# Nanobody mutations at a cyclase interface

Target, cyclase: MTVEFERRTTLPTTPERAFDVSLDVDLHLESFKDSEESIVGGVTSGEMALGDTVTWRARHFGIWWTMTSTITEYERPHRFVDEQKKGPFKSFRHVHVFESLDDGSTLMIDSVEFAAPLGVLGRIAEKVALERYLPRLIELRNAELTRFFASPGGAA

Starting nanobody (numbered sequentially, with no antibody scheme): EVQLVESGGGLVQPGRSLTLSCAASGFDVSRYYMGWYRQAPGKQRELVAAIRRSSTEYADSVKGRFTISRDNAKNSIYLQMNSLRPEDTALYYCARRGHSRGGEYYVWGQGTQVTVSS

Predicted structure:
């Protein structure tokens, strides 16, 4: 069974800037150090591009999780897709879309689709926790991007 | 330790060429927006050329004369400067642009002097 959710965020910047900064592993790691996120493989710094992988290690629900993601679609500045290559999900796909708005700002659309595996991650209680927790993680990441672009040094 | 070291500056006559080099350590140049900037006496530092992945950008004053390039094996960027003019005289800096929670963050080299004079 596949779970889907979508989040829309207006960023005070151009699609080019929003796209590029969204692929910056340095900013992500700095922003989420309190959740004990680190990179243990693949791209370790800077910006990701098509076909790049990153292996994240993070602590959630008292457990250490490891997930390898790859950039599977890349169309600057409009769209990119990251997908799980290896990790706790049966499948995980995150589509990032960037649309220019008339006032010079950008609408960023995050569309996430995932399937938990049968067994431990597929249990009803664990599935409900993931359905509530993953959207919150996306919201936190998007709040950090909003803060970055609202600061004088982040504006395009 | 993140470090940028420029070389290749010097005194040249107008119309001649120079190649600037910037050797990077502590990070992968292919993963960052990398640029050449210059500062003439009494002027603000200005972007000359930048490279990011496979795209490049140039200041209007150097388009067609200067070329930025990257050598991933040497972890270096270069600026080929052709048809040099006296107004190209400046201290040239290599820079890495990154992102932190405080905004854009630059790492600068110490610079290499280019002087175009008869």
């Amino acid at each position: 069974m596949t779970v889907e959710f979508e989040r829309r965020t207006t960023l005070p910047t151009t699609p080019e800037r929003a796209f590029d900064v969204s692929l910056d592993v340095d900013l992500h790691l700095e922003s989420f150090k309190d959740s004990e996120e680190s990179i243990v493989g693949g791209v370790t710094s800077g910006e990701m591009a098509l076909g790049d992988t990153v292996t994240w290690r993070a602590r959630h629900f008292g457990i250490w999780w490891t997930m390898t993601s790859t950039i599977t679609e890349y169309e600057r500045p409009h769209r990119f897709v990251d997908e799980q290559k290896k990790g706790p999900f049966k499948s995980f796909r995150h589509v990032h879309v960037f649309e220019s708005l008339d006032d010079g700002s950008t609408l960023m659309i995050d569309s996430v689709e995932f399937a938990a595996p049968l067994g431990v991650l597929g249990r009803i209680a664990e599935k409900v926790a993931l359905e509530r927790y993953l959207p919150r993680l996306i919201e936190l990441r998007n709040a950090e991007l909003t803060r970055f672009f609202a600061s004088p040094g982040g504006a395009a | 330790e993140v470090q940028l070291v420029e070389s290749g500056g010097g005194l040249v006559q107008p119309g001649r060429s120079l190649t600037l080099s910037c050797a990077a350590s502590g990070f992968d140049v292919s993963r960052y927006y990398m640029g050449w900037y210059r500062q003439a006496p009494g002027k603000q530092r200005e972007l000359v050329a930048a490279i990011r992945r496979s795209s490049t950008e140039y200041a209007d004053s150097v388009k067609g004369r200067f070329t930025i390039s990257r050598d991933n094996a040497k972890n270096s960027i270069y600026l080929q400067m052709n048809s040099l003019r006296p107004e190209d005289t400046a201290l040239y800096y290599c820079a890495r642009r990154g992102h932190s929670r405080g905004g854009e963050y630059y790492v600068w080299g110490q610079g290499t002097q280019v002087t175009v004079s008869s």

Every structure and effect described here came from computational prediction, and none was measured.

## CDR3 and the target's C-terminal tail

The first trial was E104V, and the variant's predicted interaction lost a great deal of strength against the parent, meaning the best design so far. Binder Glu104 had made a salt bridge with target Arg17 and a backbone-to-backbone hydrogen bond with target Gly153. The variant could not be placed reliably, but valine has no charge to offer Arg17, which suggested that this parent depended on the ion pair.

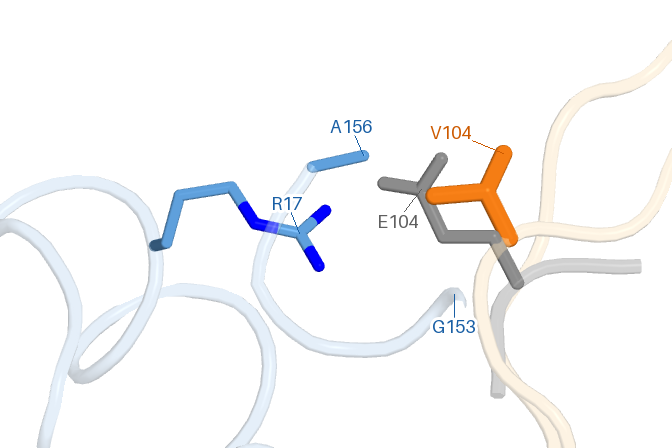
E104V beside target Arg17, Gly153 and Ala156, with the old side chain in gray, the new one in orange and target residues in blue. The close-ups each come from a single predicted structure, whose polar contacts are dashed; a bond that most other predictions lack is treated as absent in the text.

## CDR1 and CDR2 around target Glu47

Predicted binding after R52P was much weaker. Binder Arg52, in CDR2, had rested against target Asp20 and formed salt bridges with both Asp20 and Glu47, although it also lay near the target's positively charged Arg76. No dependable complex emerged with proline, which cannot form either bridge and may also have strained the loop backbone.

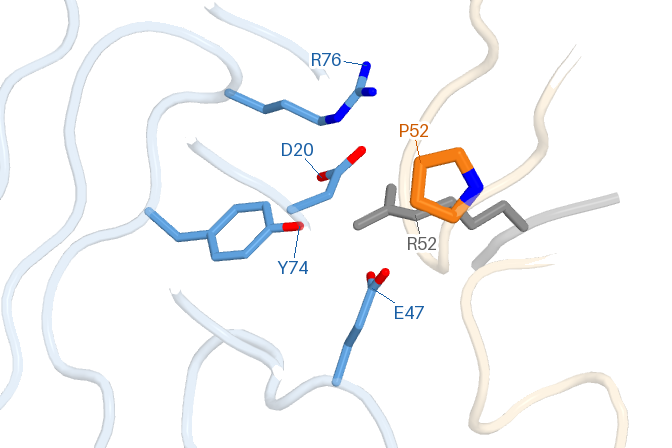
R52P with target Asp20, Glu47, Tyr74 and Arg76.

R52Y was predicted to destabilize the complex severely. Its binding geometry was too uncertain to assign new contacts. Tyrosine can donate a hydrogen bond, but its hydroxyl sits at the end of a large, rigid ring, which may have fitted poorly beside target Asp20 and Glu47.

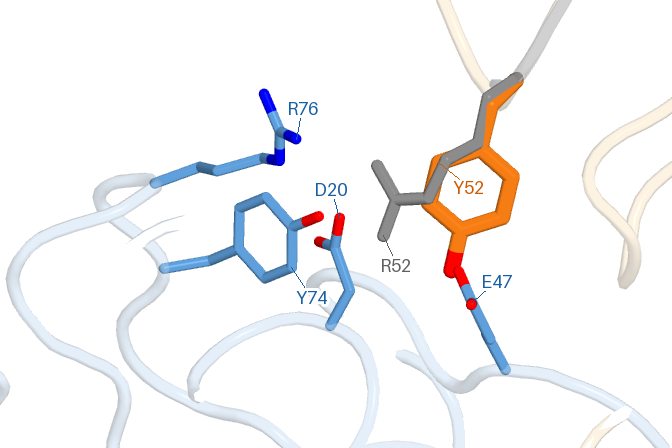
R52Y overlaid on the parent's pose, near target Asp20, Glu47 and Arg76.

The modelled interaction of the R52N variant also fell far below the parent's. Again there was no trustworthy pose. Asparagine is polar but short and neutral, so it probably gave up the arginine's salt bridges without reaching the target's carboxylates well enough to compensate.

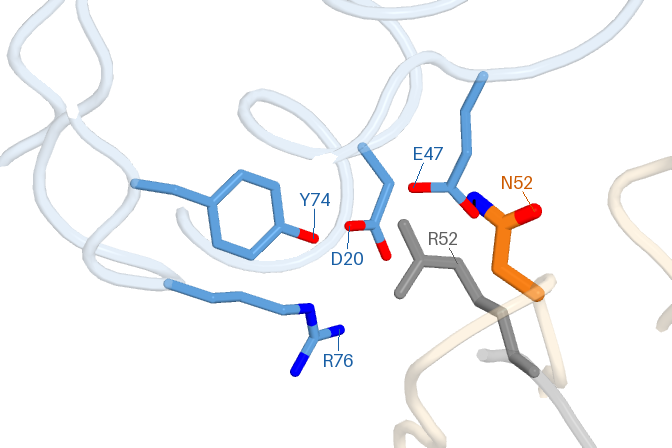
R52N among target Asp20, Glu47, Tyr74 and Arg76.

Binding after R31S, in CDR1, was computed to be far weaker. Binder Arg31 had lain against target Val43 and Gly46, hydrogen bonded to the backbone of target Glu47 through both its own backbone and its side chain, and paired with target Asp52. The variant found no clear position on the target, plausibly because serine is too small to span that loop and carries no charge.

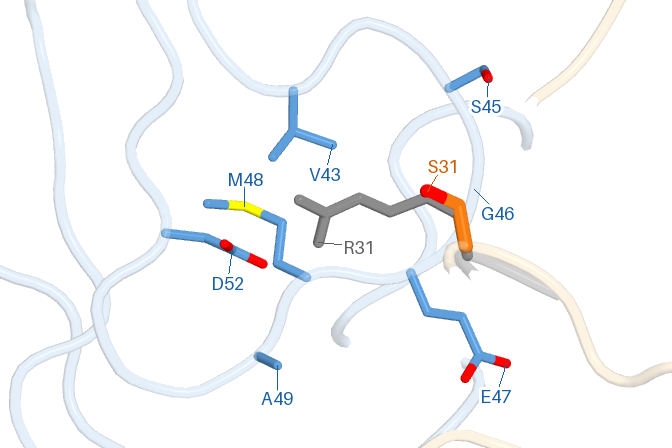
R31S superimposed on the parent's pose, with target Val43, Gly46, Glu47 and Asp52.

R31H strongly destabilized the predicted complex, leaving its arrangement unresolved. Histidine offers more bulk than serine, but it is mostly uncharged at neutral pH and shorter than arginine. It was therefore an unlikely substitute in the salt bridge with target Asp52.

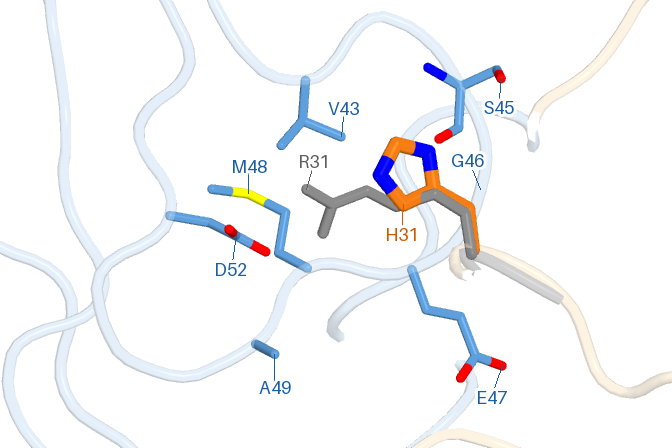
R31H laid over the parent's pose, beside target Val43, Glu47 and Asp52.

The R31K variant lost much of the parent's predicted binding strength and gave no reliable contacts to inspect. Since lysine kept the positive charge, charge alone was apparently insufficient. Arginine's flat guanidinium group donates hydrogen bonds in several directions, which may have let it serve the target's Glu47 backbone and Asp52 at once.

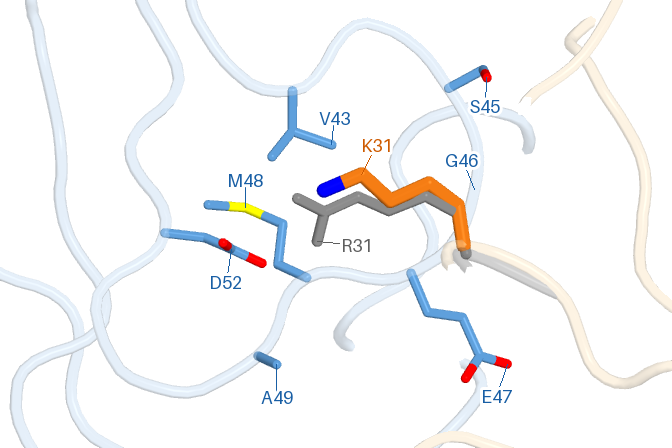
R31K in the parent's pose, with target Gly46, Glu47 and Asp52.

Expected binding after R53Y was much weaker. Binder Arg53 had formed a salt bridge with target Glu47 and hydrogen bonds to the target's Met48 backbone and Tyr74. The variant's placement was uncertain, and a stiff aromatic ring may have been unable to follow the path taken by the flexible arginine.

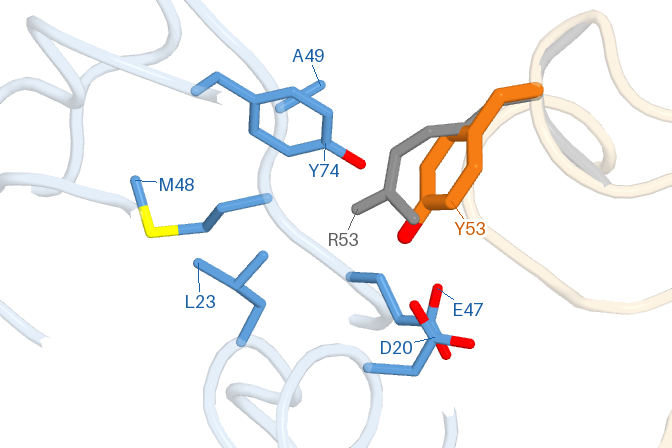
R53Y overlaid on the parent's pose, near target Glu47, Met48 and Tyr74.

R52H stabilized the modelled complex, and this variant became the parent. Binder His52 gave up arginine's salt bridges but sat against target Asp20 and Glu47 and hydrogen bonded to the latter. The close approach of a positive charge to target Arg76 also disappeared. A compact polar ring seemingly relieved that repulsion while filling the site in a way that proline, tyrosine and asparagine had not.

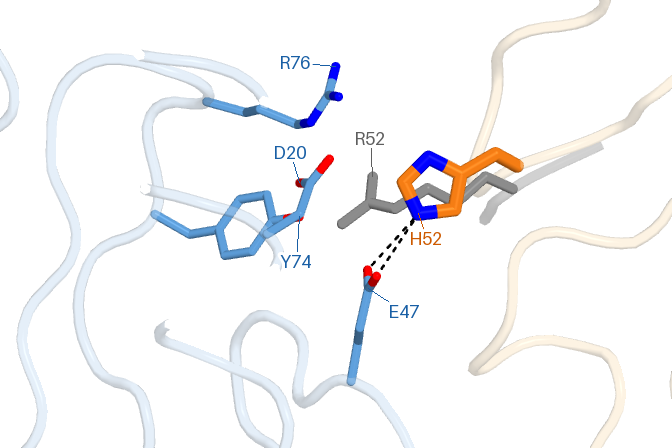
R52H with target Asp20, Glu47, Tyr74 and Arg76.

With H52F, the predicted interaction lost considerable strength against the new parent, and no convincing pose remained. Phenylalanine is aromatic too, but it is larger and lacks the ring nitrogens needed for a hydrogen bond to target Glu47. This acidic site appeared to need polarity as well as the appropriate size.

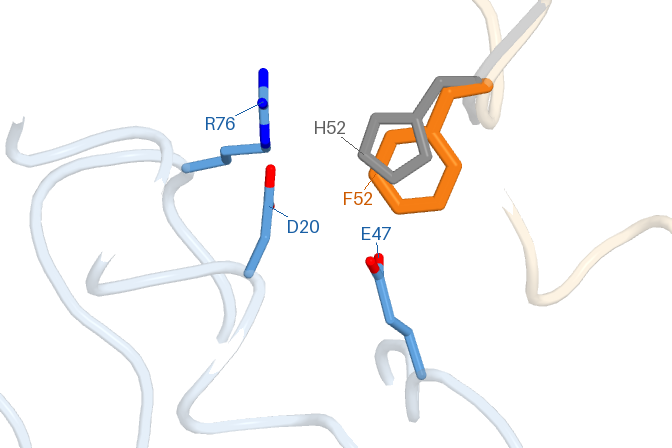
H52F superimposed on the parent's pose, beside target Asp20, Glu47 and Arg76.

Binding after R31H, now tried with His52 present, was again predicted to be far weaker. Binder His31 made only a hydrogen bond to target Ser45 in place of arginine's network, and the nanobody shifted. Binder Tyr32 lost its hydrogen bonds to target Ser45 and the Gly46 backbone, while binder His52 switched its hydrogen bond to the backbone of target Glu47. Binder Arg53 picked up a salt bridge with target Asp52 and binder Arg97 met target Asp20, but these gains evidently did not compensate. Arg31 may thus have helped hold its neighbors in register.

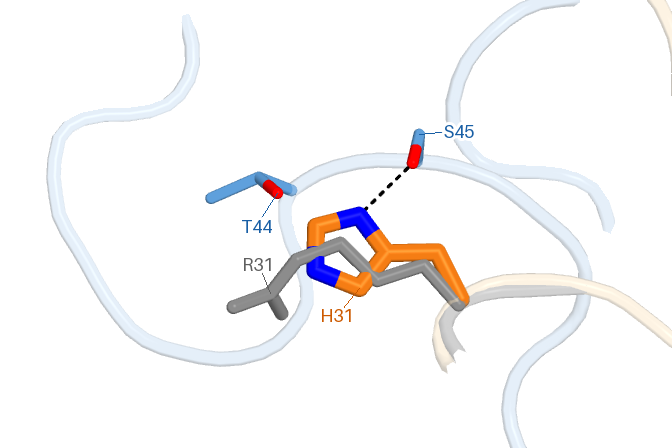
R31H near target Thr44 and Ser45, with the parent laid onto the variant's pose.

## The middle of CDR3

G98S was predicted to stabilize the complex and was carried forward with His52. Neither glycine nor serine at binder position 98 made a lasting contact with the target. Nearby, binder Arg101 regained a contact with target Ser31 that the starting design had shown. Serine allows fewer backbone conformations than glycine and may have steadied CDR3, though the contacts alone did not establish the cause.

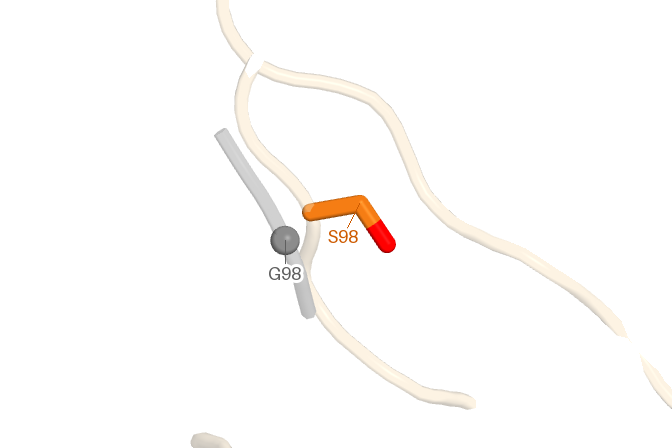
G98S, with no target residue near enough to be drawn.

The H99M variant's computed interaction was far weaker than the parent's. Binder His99 had touched target Val21 and Phe148 and hydrogen bonded to target Asp24. Methionine kept Phe148 and reached target Leu27 and Glu144, but lost both Val21 and the hydrogen bond. The new packing was apparently a poor exchange for a directional bond to a carboxylate.

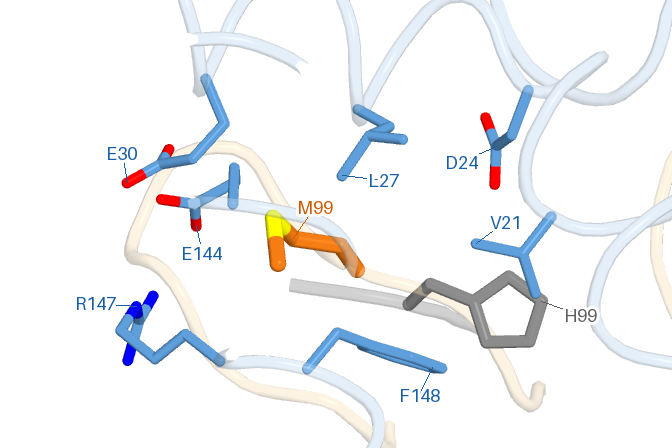
H99M among target Val21, Asp24, Leu27, Glu144 and Phe148.

## The target loop from Ser45 to Met48

Modelled binding after Y32S was much weaker. Binder Tyr32 had nestled against target Asp26, Ser45 and Gly46, hydrogen bonding to Asp26, Ser45 and the Gly46 backbone. The variant had no well-defined binding mode. Serine retains a hydroxyl, but without the ring it presumably had neither the reach nor the surface to engage the target's helix and loop together.

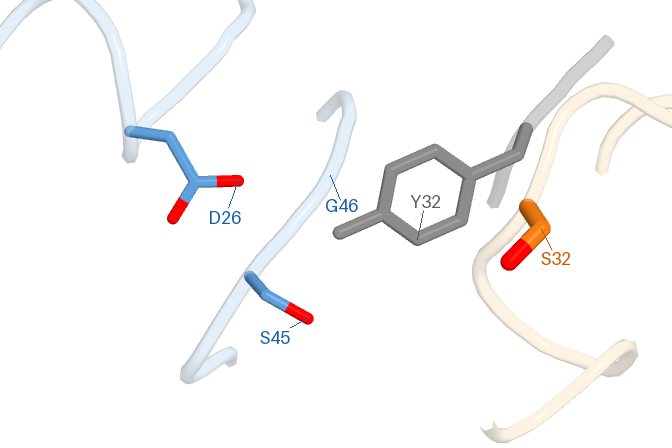
Y32S with target Asp26, Ser45 and Gly46.

R53M left the predicted stability of the complex about the same, so the parent kept Arg53. Methionine still lay against target Glu47, but lost the salt bridge to it and the hydrogen bonds to the target's Met48 backbone and Tyr74. In return, it removed a positive charge near target Arg76, and binder Arg97 gained salt bridges with target Asp20 and Glu47. These changes may have roughly cancelled.

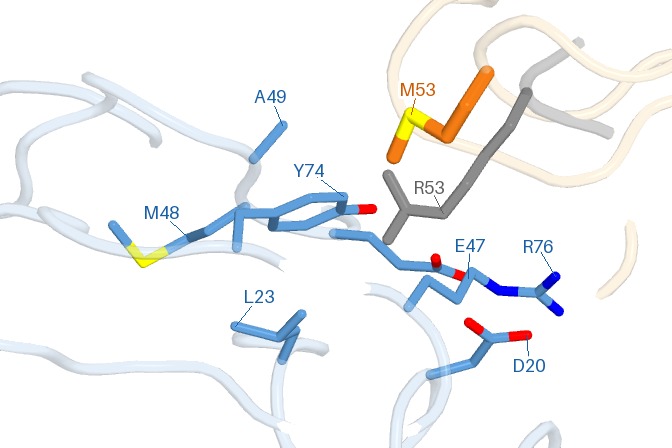
R53M beside target Asp20, Glu47, Met48, Tyr74 and Arg76.

## Target Arg17 and the tail

Tried on the parent carrying R52H/G98S, E104V gained predicted binding strength and was kept. Binder Glu104 had paired with target Arg17 and touched target Gly153. Val104 lost the salt bridge, stayed against Gly153 and made a backbone-to-backbone hydrogen bond with target Pro152, while binder His99 gained a hydrogen bond to Arg17.

The same mutation had been very costly in the starting design. Perhaps the intervening mutations secured the nanobody enough for CDR3 to rearrange its contacts, but no variant separated the roles of His52 and Ser98 in that reversal.

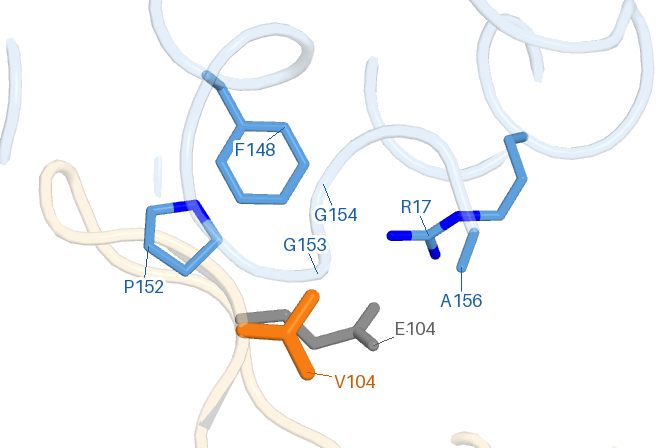
E104V with target Arg17, Phe148, Pro152 and Gly153.

## CDR2 beside target Ala49

Binding after R53L was predicted to be far weaker. In this parent, binder Arg53 had lain along target Glu47 and Ala49, with a salt bridge to Glu47 and a hydrogen bond to the target's Met48 backbone. The leucine variant could not be positioned with any certainty. Since neutral methionine had been tolerated, leucine's branched shape may have been the obstacle, much like tyrosine's ring, although each was tried on a different parent.

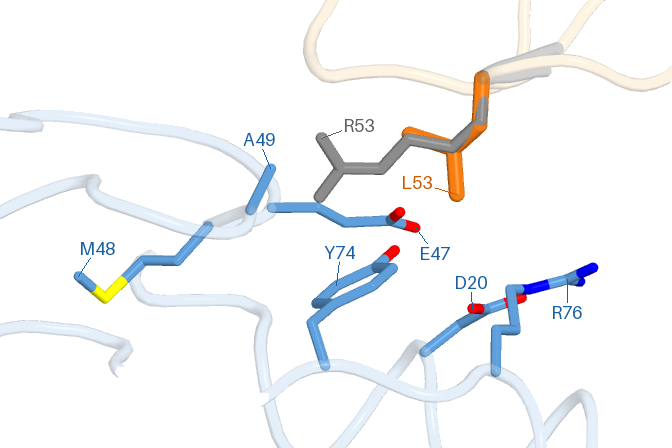
R53L overlaid on the parent's pose, near target Glu47, Met48 and Ala49.

## The whole interface

The best design was R52H/G98S/E104V, which had a confidently modelled interface and was predicted to bind far better than the start.

Its sequence: EVQLVESGGGLVQPGRSLTLSCAASGFDVSRYYMGWYRQAPGKQRELVAAIHRSSTEYADSVKGRFTISRDNAKNSIYLQMNSLRPEDTALYYCARRSHSRGGVYYVWGQGTQVTVSS

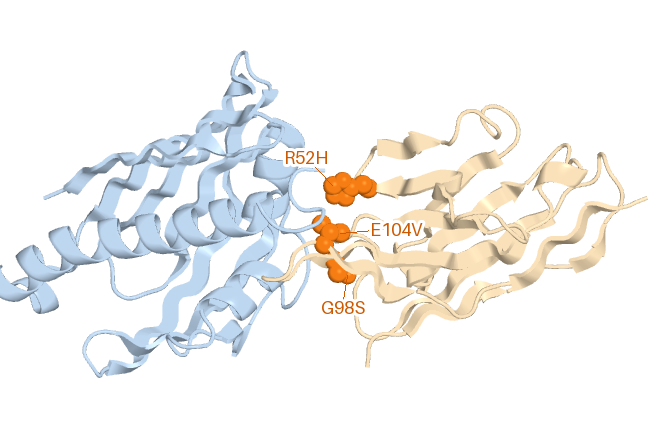
The final complex, with the target in pale blue, the binder in pale orange and the R52H/G98S/E104V side chains as orange spheres.

The predictions favored a binder that gripped the target loop around Gly46 and Glu47 through Arg31 and Tyr32. Position 31 seemed to need arginine's reach and hydrogen bonding, since even lysine fell well short, and position 32 did much better with tyrosine than with serine. At binder position 52, they favored a compact, hydrogen-bonding histidine over arginine, and strongly disfavored proline, asparagine and larger aromatic rings. Position 53 appeared to suit a long, flexible side chain such as arginine or methionine, with leucine and tyrosine the ones to avoid.

In CDR3, the predictions favored His99 as a polar partner for target Asp24, and serine over glycine at position 98. Binder Arg101 contacted target Glu30, Ser31 and Glu144, but it was never mutated, so its importance remained untested. Valine at binder position 104 was favored beside the target's tail once His52 and Ser98 were present, whereas in the starting design the predictions strongly preferred glutamate as a partner for target Arg17.